The target was a protein-tyrosine-phosphatase from Sinobaca.

Target sequence: MKTHVLFVCLGNICRSPIAEAVFRSCAAAENLENAVKIESCGLGDWHIGRPPHEKTLEVLNEHQINTSELKASLFDKTKVSKDTYIIVMDDENEQTVRSLISPDSVKAVHKLLDFHPEIQTGTDVPDPYFSGDFSGVYDMIEQSCKPLLNWVRKREGL

Starting minibinder: NRLSEDEREEIRDKLRSLSVKLNVAANIIEKLSSADDSGASPRAARRRRALLRRTRRKYRFYQRMYDRLRALLAQ

The two are predicted to dock like this:
């Protein structure tokens, strides 16, 4: 398997499903969907097998983004490799991922909003499960996906 | 005014999420509060202090939310 992009948040029902779906849409628009394996997962285990939160589905459907393959799964360190870019949503996600893997076992670990063209480096994607603001989170994620795709393409020669 | 069982289960789910957020934030605070800045560049030290400040803010926010949701279940 070639290039792998894995989006991670705590529950895998709000933030990382948006990132997965929007990034897949970006990759498909550039004919790269089959060149990059795109997934998401969670660091907590209590949502495994569930679809995204209803408001996550709502905001994705409003933007006509395909949601049919989205299903909560648990982070599995045995399924990442040196071809894997792990993209986390916040500082806590980053700390947890880095505690679960060896530093050289993946290609990179980065926060998603470090790719946003206008947002300050180090900013978290807020958790809309608690804030209620799914539209704002969608906008932040959506604006980060194309720059992320371009960065991955350049590094991988795609 | 009385919560349905579905609403109660959503609150319990949020509390599980908040427990993890609190634990991870506490670990970050502990690690950064005990770290030695000796030999660190000024930029690295600023980044560490900024992370510590924002993590402390998040911890307080998570704790307030946790307490509020616990109170709702007690009704």

Every verdict on binding here came from a prediction, as did every structure, and nothing was measured.

The first candidate was L18T/K21E/Y62H. In the binder's first helix, L18 rested on target F130, while K21 lay against target L10 and F130 and formed a salt bridge with D127, close to the like charge of R15. Binder Y62, in the second helix, only grazed target E92. The result was a far poorer predicted binder, so the starting design remained the baseline. The candidate could not be placed reliably on the target, plausibly because glutamate turned the attraction to D127 into repulsion, although the other mutations may have contributed.

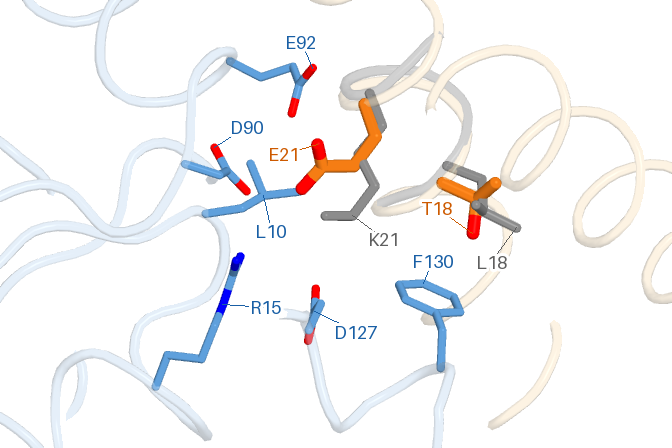
K21E and L18T laid onto the baseline pose near target R15, D127 and F130, with old side chains gray, new ones orange and target residues blue. Here and below, any dashes link polar atoms that lie close in one sampled model; the text goes by what most predictions agree on, which may be fewer bonds.

K14Y/L18F/I28S altered the first helix, where K14 had leaned on target Y129 and F130, L18 on target F130, and I28 on target E92 and Q95. This too was a much poorer predicted binder than the baseline, with no dependable pose. The new rings may have crowded F130, or serine may have been too small to replace isoleucine.

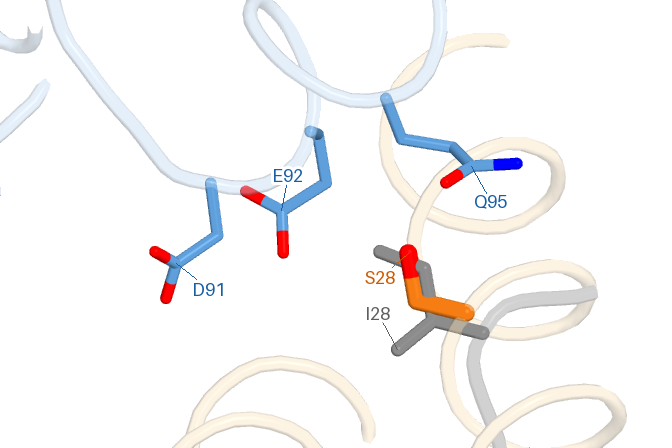
I28S laid onto the baseline pose beside target D91, E92 and Q95.

Next came E10P/D13K/V20I, in the same helix. E10 had brushed target Y129, D13 had hydrogen-bonded to target W46, H47 and Y129, and V20 had sat against target L10 and W46. Predicted binding fell far below the baseline, and no clear arrangement emerged. Proline's tendency to break helices was one possible cause, and the loss of aspartate's hydrogen bonds another.

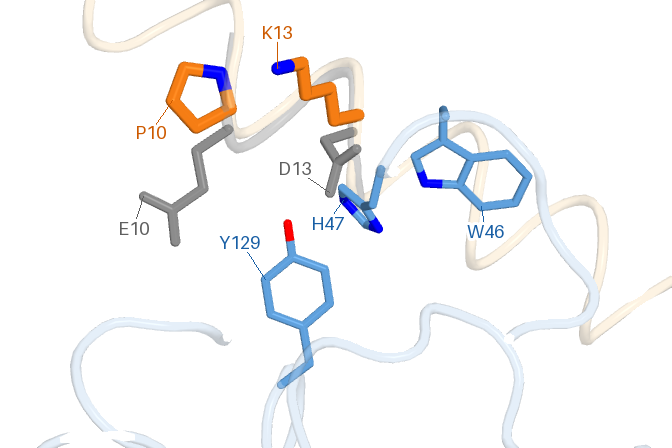
D13K and E10P superimposed on the baseline pose with target W46, H47 and Y129.

R16A/L51S/R54L involved both helices. In the first, R16 had lain against target W46. In the second, L51 had touched target D91, and R54 had formed a salt bridge with that aspartate, near target K111. The candidate was a far poorer predicted binder and had no trustworthy pose. Shortening all three side chains probably sacrificed packing as well as the charge pair.

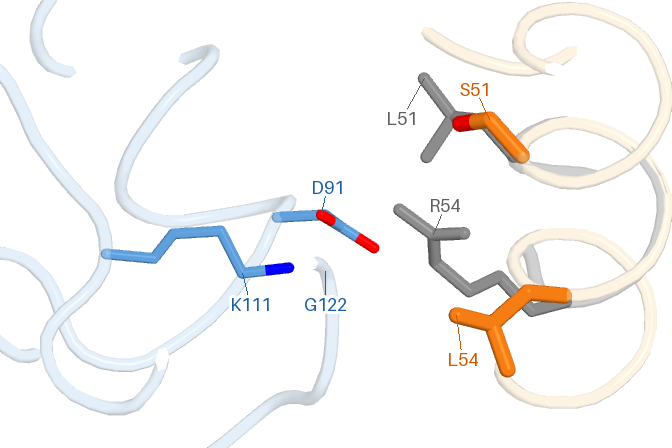
R54L and L51S on the baseline pose, with target D91, K111 and G122.

V24A/L51A placed an alanine in each helix, where V24 had met target E92 and Q95 and L51 had met target D91. A much poorer predicted binder resulted, its position on the target uncertain. Even polar side chains offer carbon surfaces to pack against, and alanine may have been too short to reach them.

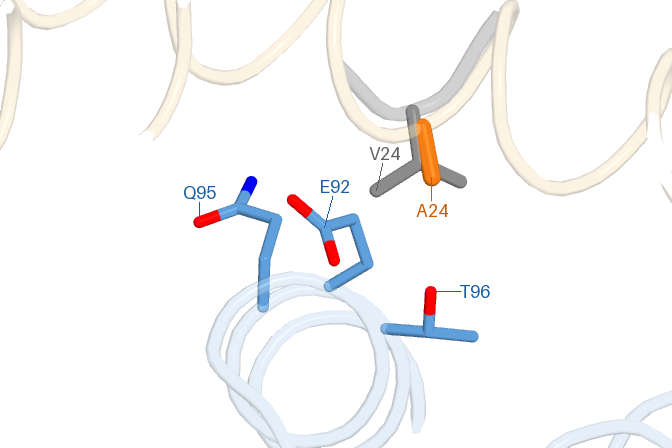
V24A laid onto the baseline pose near target E92, Q95 and T96.

In I28Y/R54L, the mutations replaced the isoleucine lying on target E92 and Q95 and the arginine paired with target D91. The baseline was by far the better predicted binder, and the candidate found no reliable placement. Leucine could not keep the salt bridge, but the bulk of tyrosine might also have been responsible.

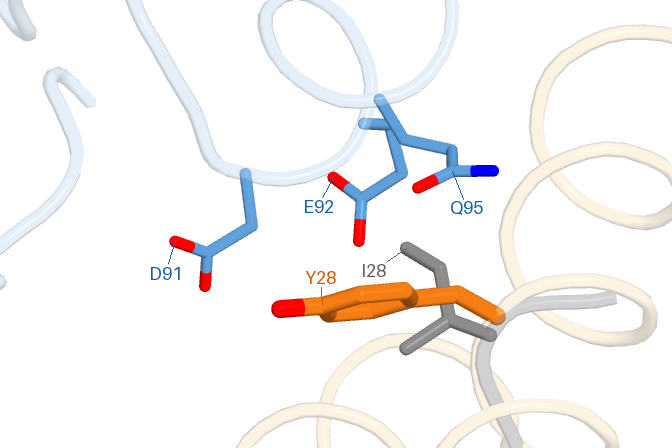
I28Y superimposed on the baseline pose with target D91, E92 and Q95.

K21E/L51Q/M65N changed the lysine paired with target D127, the leucine beside target D91, and a second-helix methionine resting on target F130. It proved a far poorer predicted binder, without a convincing pose. Repulsion between binder E21 and target D127 was again a reasonable suspect, though two nonpolar contacts had also been given to polar side chains.

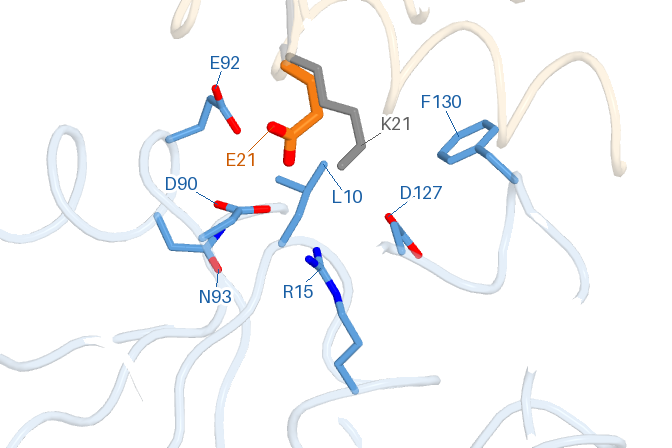
K21E on the baseline pose among target L10, R15, D90, E92, D127 and F130.

L18M/R54Y exchanged the leucine on target F130 and the arginine bridging to target D91. This was another much poorer predicted binder with an unresolved pose, and the starting design was still the baseline. The missing positive charge beside D91 offered a likely explanation, but its effect could not be separated from that of L18M.

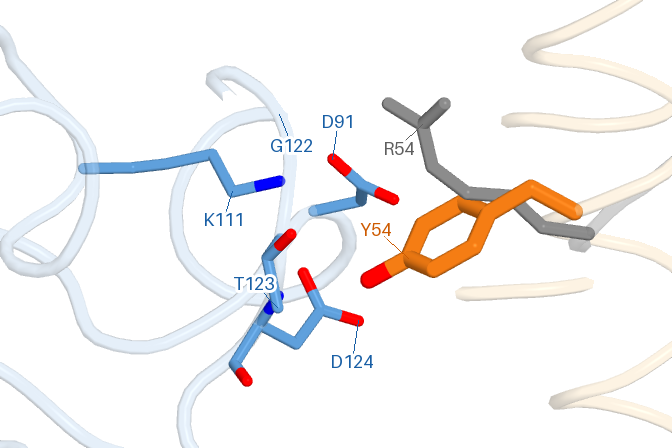
R54Y laid onto the baseline pose near target D91, K111, G122 and D124.

S17M/K21Y/A40L followed. In the first helix, S17 had touched target F130, and K21 had sat between target D127 and R15, while A40, in a binder loop, had no lasting contact. The candidate was a better predicted binder and became the baseline, with all three mutations carried forward. M17 reached target L10, W46 and Y129. Y21 lay against target L10, E92 and F130 and hydrogen-bonded to both R15 and D127. Binder L40 made no steady contact, and I28 lost touch with target E92. Methionine probably filled a hydrophobic patch more fully, while tyrosine kept a polar link to D127 without setting a positive charge beside R15. Neither was tested alone.

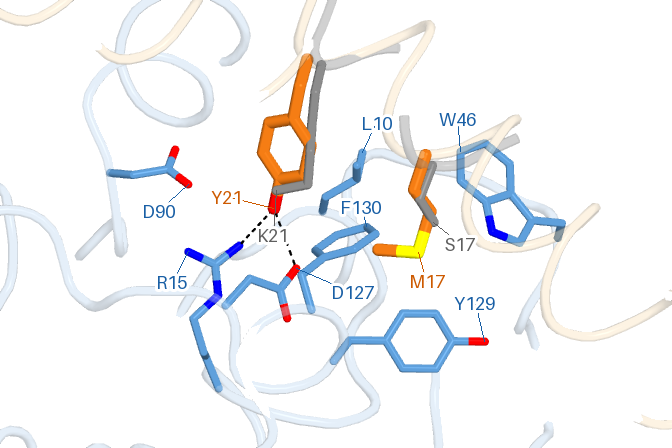
K21Y and S17M with target L10, R15, W46, D127, Y129 and F130.

E10S/M17I/K58M replaced the glutamate skimming target Y129, the newly placed methionine, and a second-helix lysine that formed salt bridges with target D91, E92 and D124. Against the new baseline it was a far poorer predicted binder, and its pose was undetermined. Leaving that acidic cluster without its lysine may have been costly, and branched isoleucine may have lacked methionine's reach.

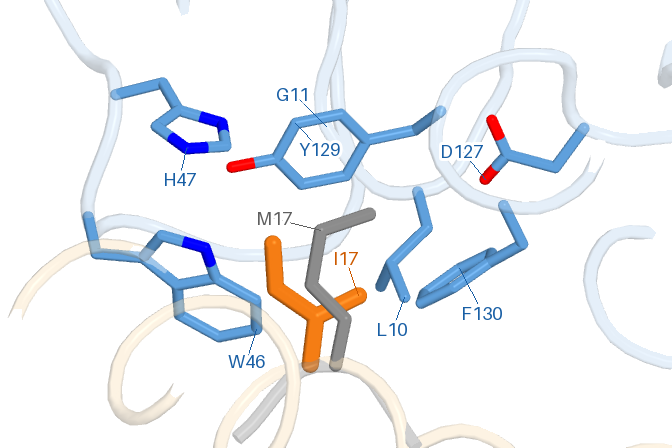
M17I on the baseline pose near target L10, W46, Y129 and F130.

D13I/R16S addressed two first-helix neighbors of target W46. D13 had hydrogen-bonded to it and to target H47 and Y129, and R16 had rested against it. The pair gave a better predicted binder and was kept in the baseline. I13 now lay on W46, S16 both touched and hydrogen-bonded to it, and binder Y21 gained packing against target D127. Aspartate's hydrogen bonds were thus dispensable in this setting, perhaps because isoleucine covered the indole without the cost of stripping water from a charge, while serine supplied a polar partner.

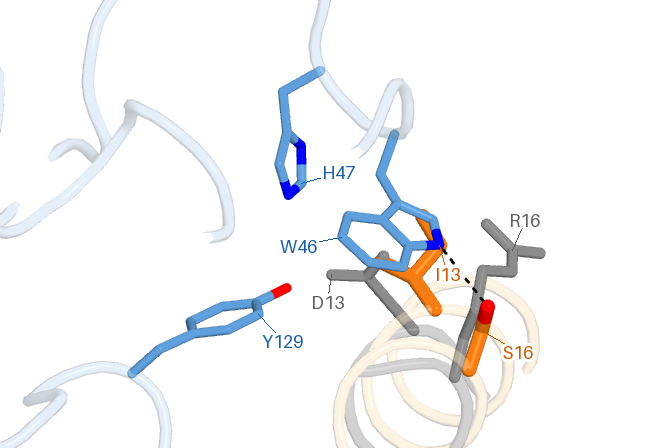
D13I and R16S beside target W46, H47 and Y129.

L3P/D6A changed a loop residue and a first-helix residue near the binder's amino terminus, neither in regular contact with the target. Predicted binding was about the same, and the baseline was retained. The replacements also stayed clear of the target, which presumably explained the tolerance.

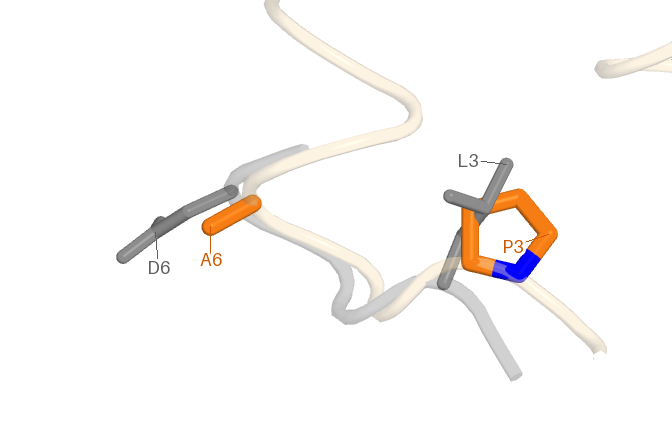
L3P and D6A, with no target residue near enough to draw.

E30A/P42G/R47K altered one position in the first helix and two in the second, all lacking a steady target partner. It was neither a better nor a poorer predicted binder to any clear degree and was not adopted. No lasting contacts appeared, suggesting that these positions contributed little to recognition.

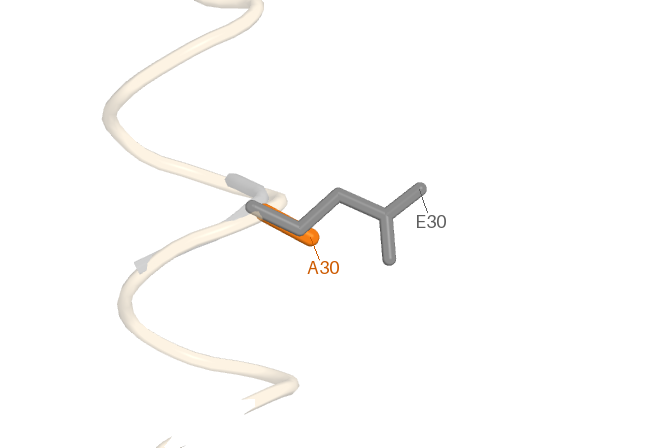
E30A, with no target residue within drawing range.

In the baseline for E10R/K14L/L18I, E10 touched and hydrogen-bonded to target Y129, K14 lay across target Y129 and F130, and L18 rested on that same phenylalanine. The mutations made a far poorer predicted binder. L14 and I18 kept their predecessors' partners, but R10 had no steady contact and binder Y21 lost its packing on target D127. The missing hydrogen bond may have mattered, though the contacts did not fully explain so large a decline.

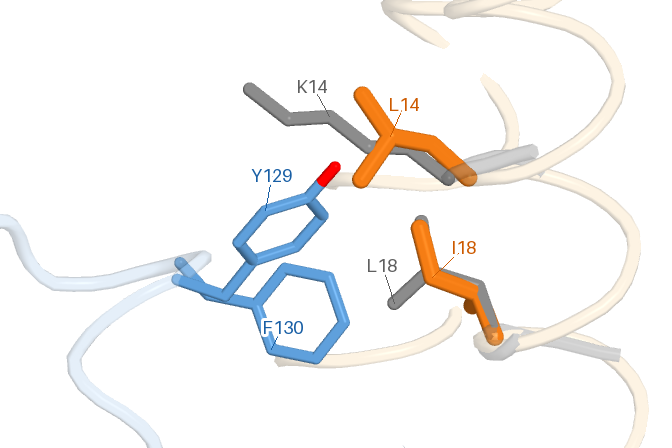
K14L and L18I with target Y129 and F130.

E10D/I28M shortened the acid bonded to target Y129 and replaced the isoleucine on target Q95. The outcome was a roughly equivalent predicted binder, leaving the baseline in place. D10 kept the hydrogen bond without the packing, M28 spread over target D91, E92 and Q95, and binder Y21 no longer packed against target D127. Gains and losses may have cancelled.

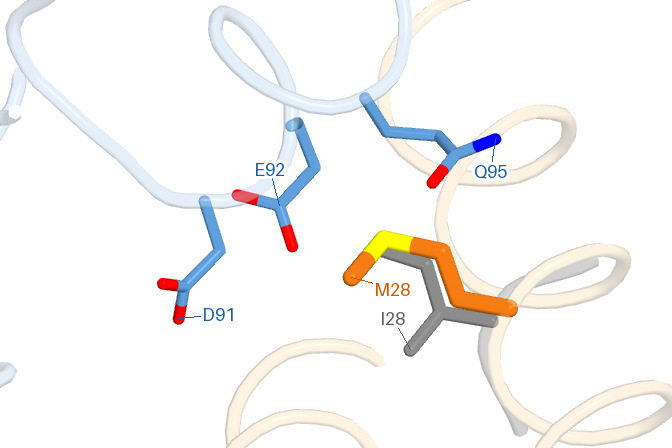
I28M beside target D91, E92 and Q95.

E10T/V24F changed the same glutamate together with the valine against target E92 and Q95. This candidate was a poorer predicted binder. T10 scarcely reached target Y129. F24 added target D91 to its contacts and binder V20 gained target E92, but binder Y21, I28 and L51 lost their packing on target E92, Q95 and D91, respectively. The large ring seemed to displace its neighbors, possibly compounding the loss of the hydrogen bond.

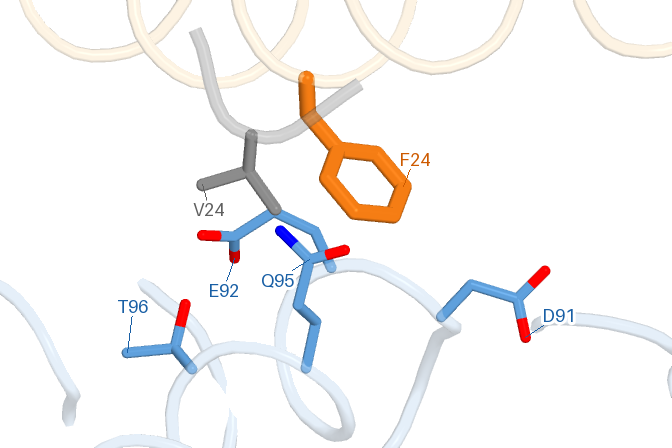
V24F with target D91, E92, Q95 and T96.

E10K/K14R/R54W replaced two binder residues lying on target Y129, along with the arginine that paired with target D91 and hydrogen-bonded to the backbone of G122. It was a poorer predicted binder than the baseline. K10 made no steady contact, while R14 stayed on target Y129 and F130. W54 hydrogen-bonded to target D124, and binder I28 took over from L51 in touching target D91. These contacts apparently did not repay the lost salt bridge and hydrogen bonds.

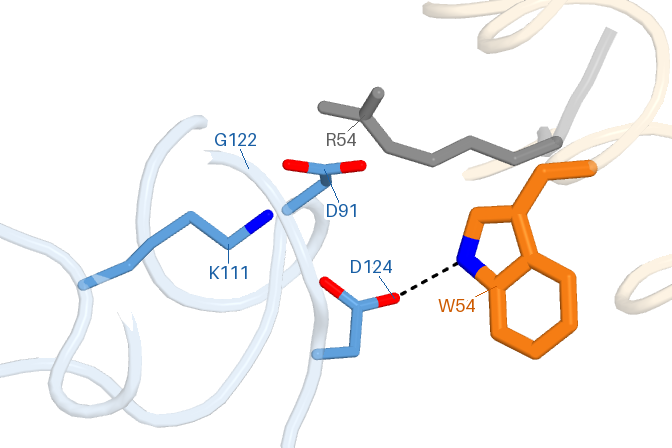
R54W near target D91, K111, G122 and D124.

The best design overall, a better predicted binder than the start, carried D13I/R16S/S17M/K21Y/A40L.

Final sequence: NRLSEDEREEIRIKLSMLSVYLNVAANIIEKLSSADDSGLSPRAARRRRALLRRTRRKYRFYQRMYDRLRALLAQ

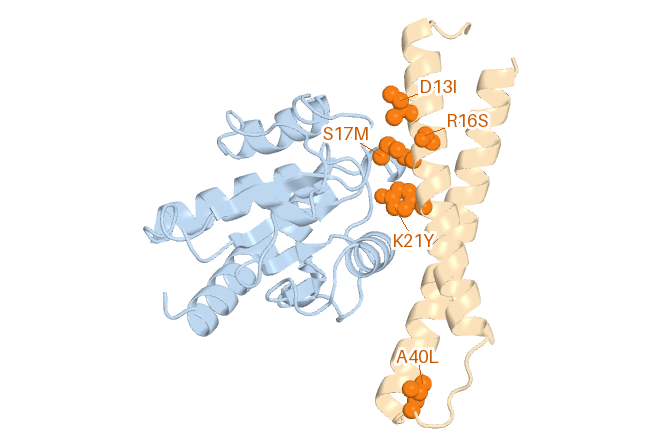
The whole final complex, with the target pale blue, the binder pale orange and side chains that differ from the start as orange spheres.

The predictions favored a largely nonpolar first-helix face over target L10, W46, Y129 and F130. Binder I13, M17, L18 and V20 supplied it, with K14 packing alongside and S16 hydrogen-bonding to the tryptophan. At binder position 21 they favored tyrosine, a neutral ring able to bond to both target R15 and D127. An acid at position 10 kept the hydrogen bond to target Y129. Aliphatic side chains of moderate size at binder positions 24, 28 and 51 suited the surface formed by target D91, E92 and Q95, while the positive charges of binder R54 and K58 complemented the target's acidic cluster of D91, E92 and D124.

Predicted binding suffered in candidates that put glutamate at binder position 21, removed the acid at 10 or the charge at 54 or 58, placed alanine or phenylalanine at 24, or made 51 small or polar. Changes away from the interface, when tried by themselves, made little difference. Because mutations always came in groups, each preference for a single position remained an inference.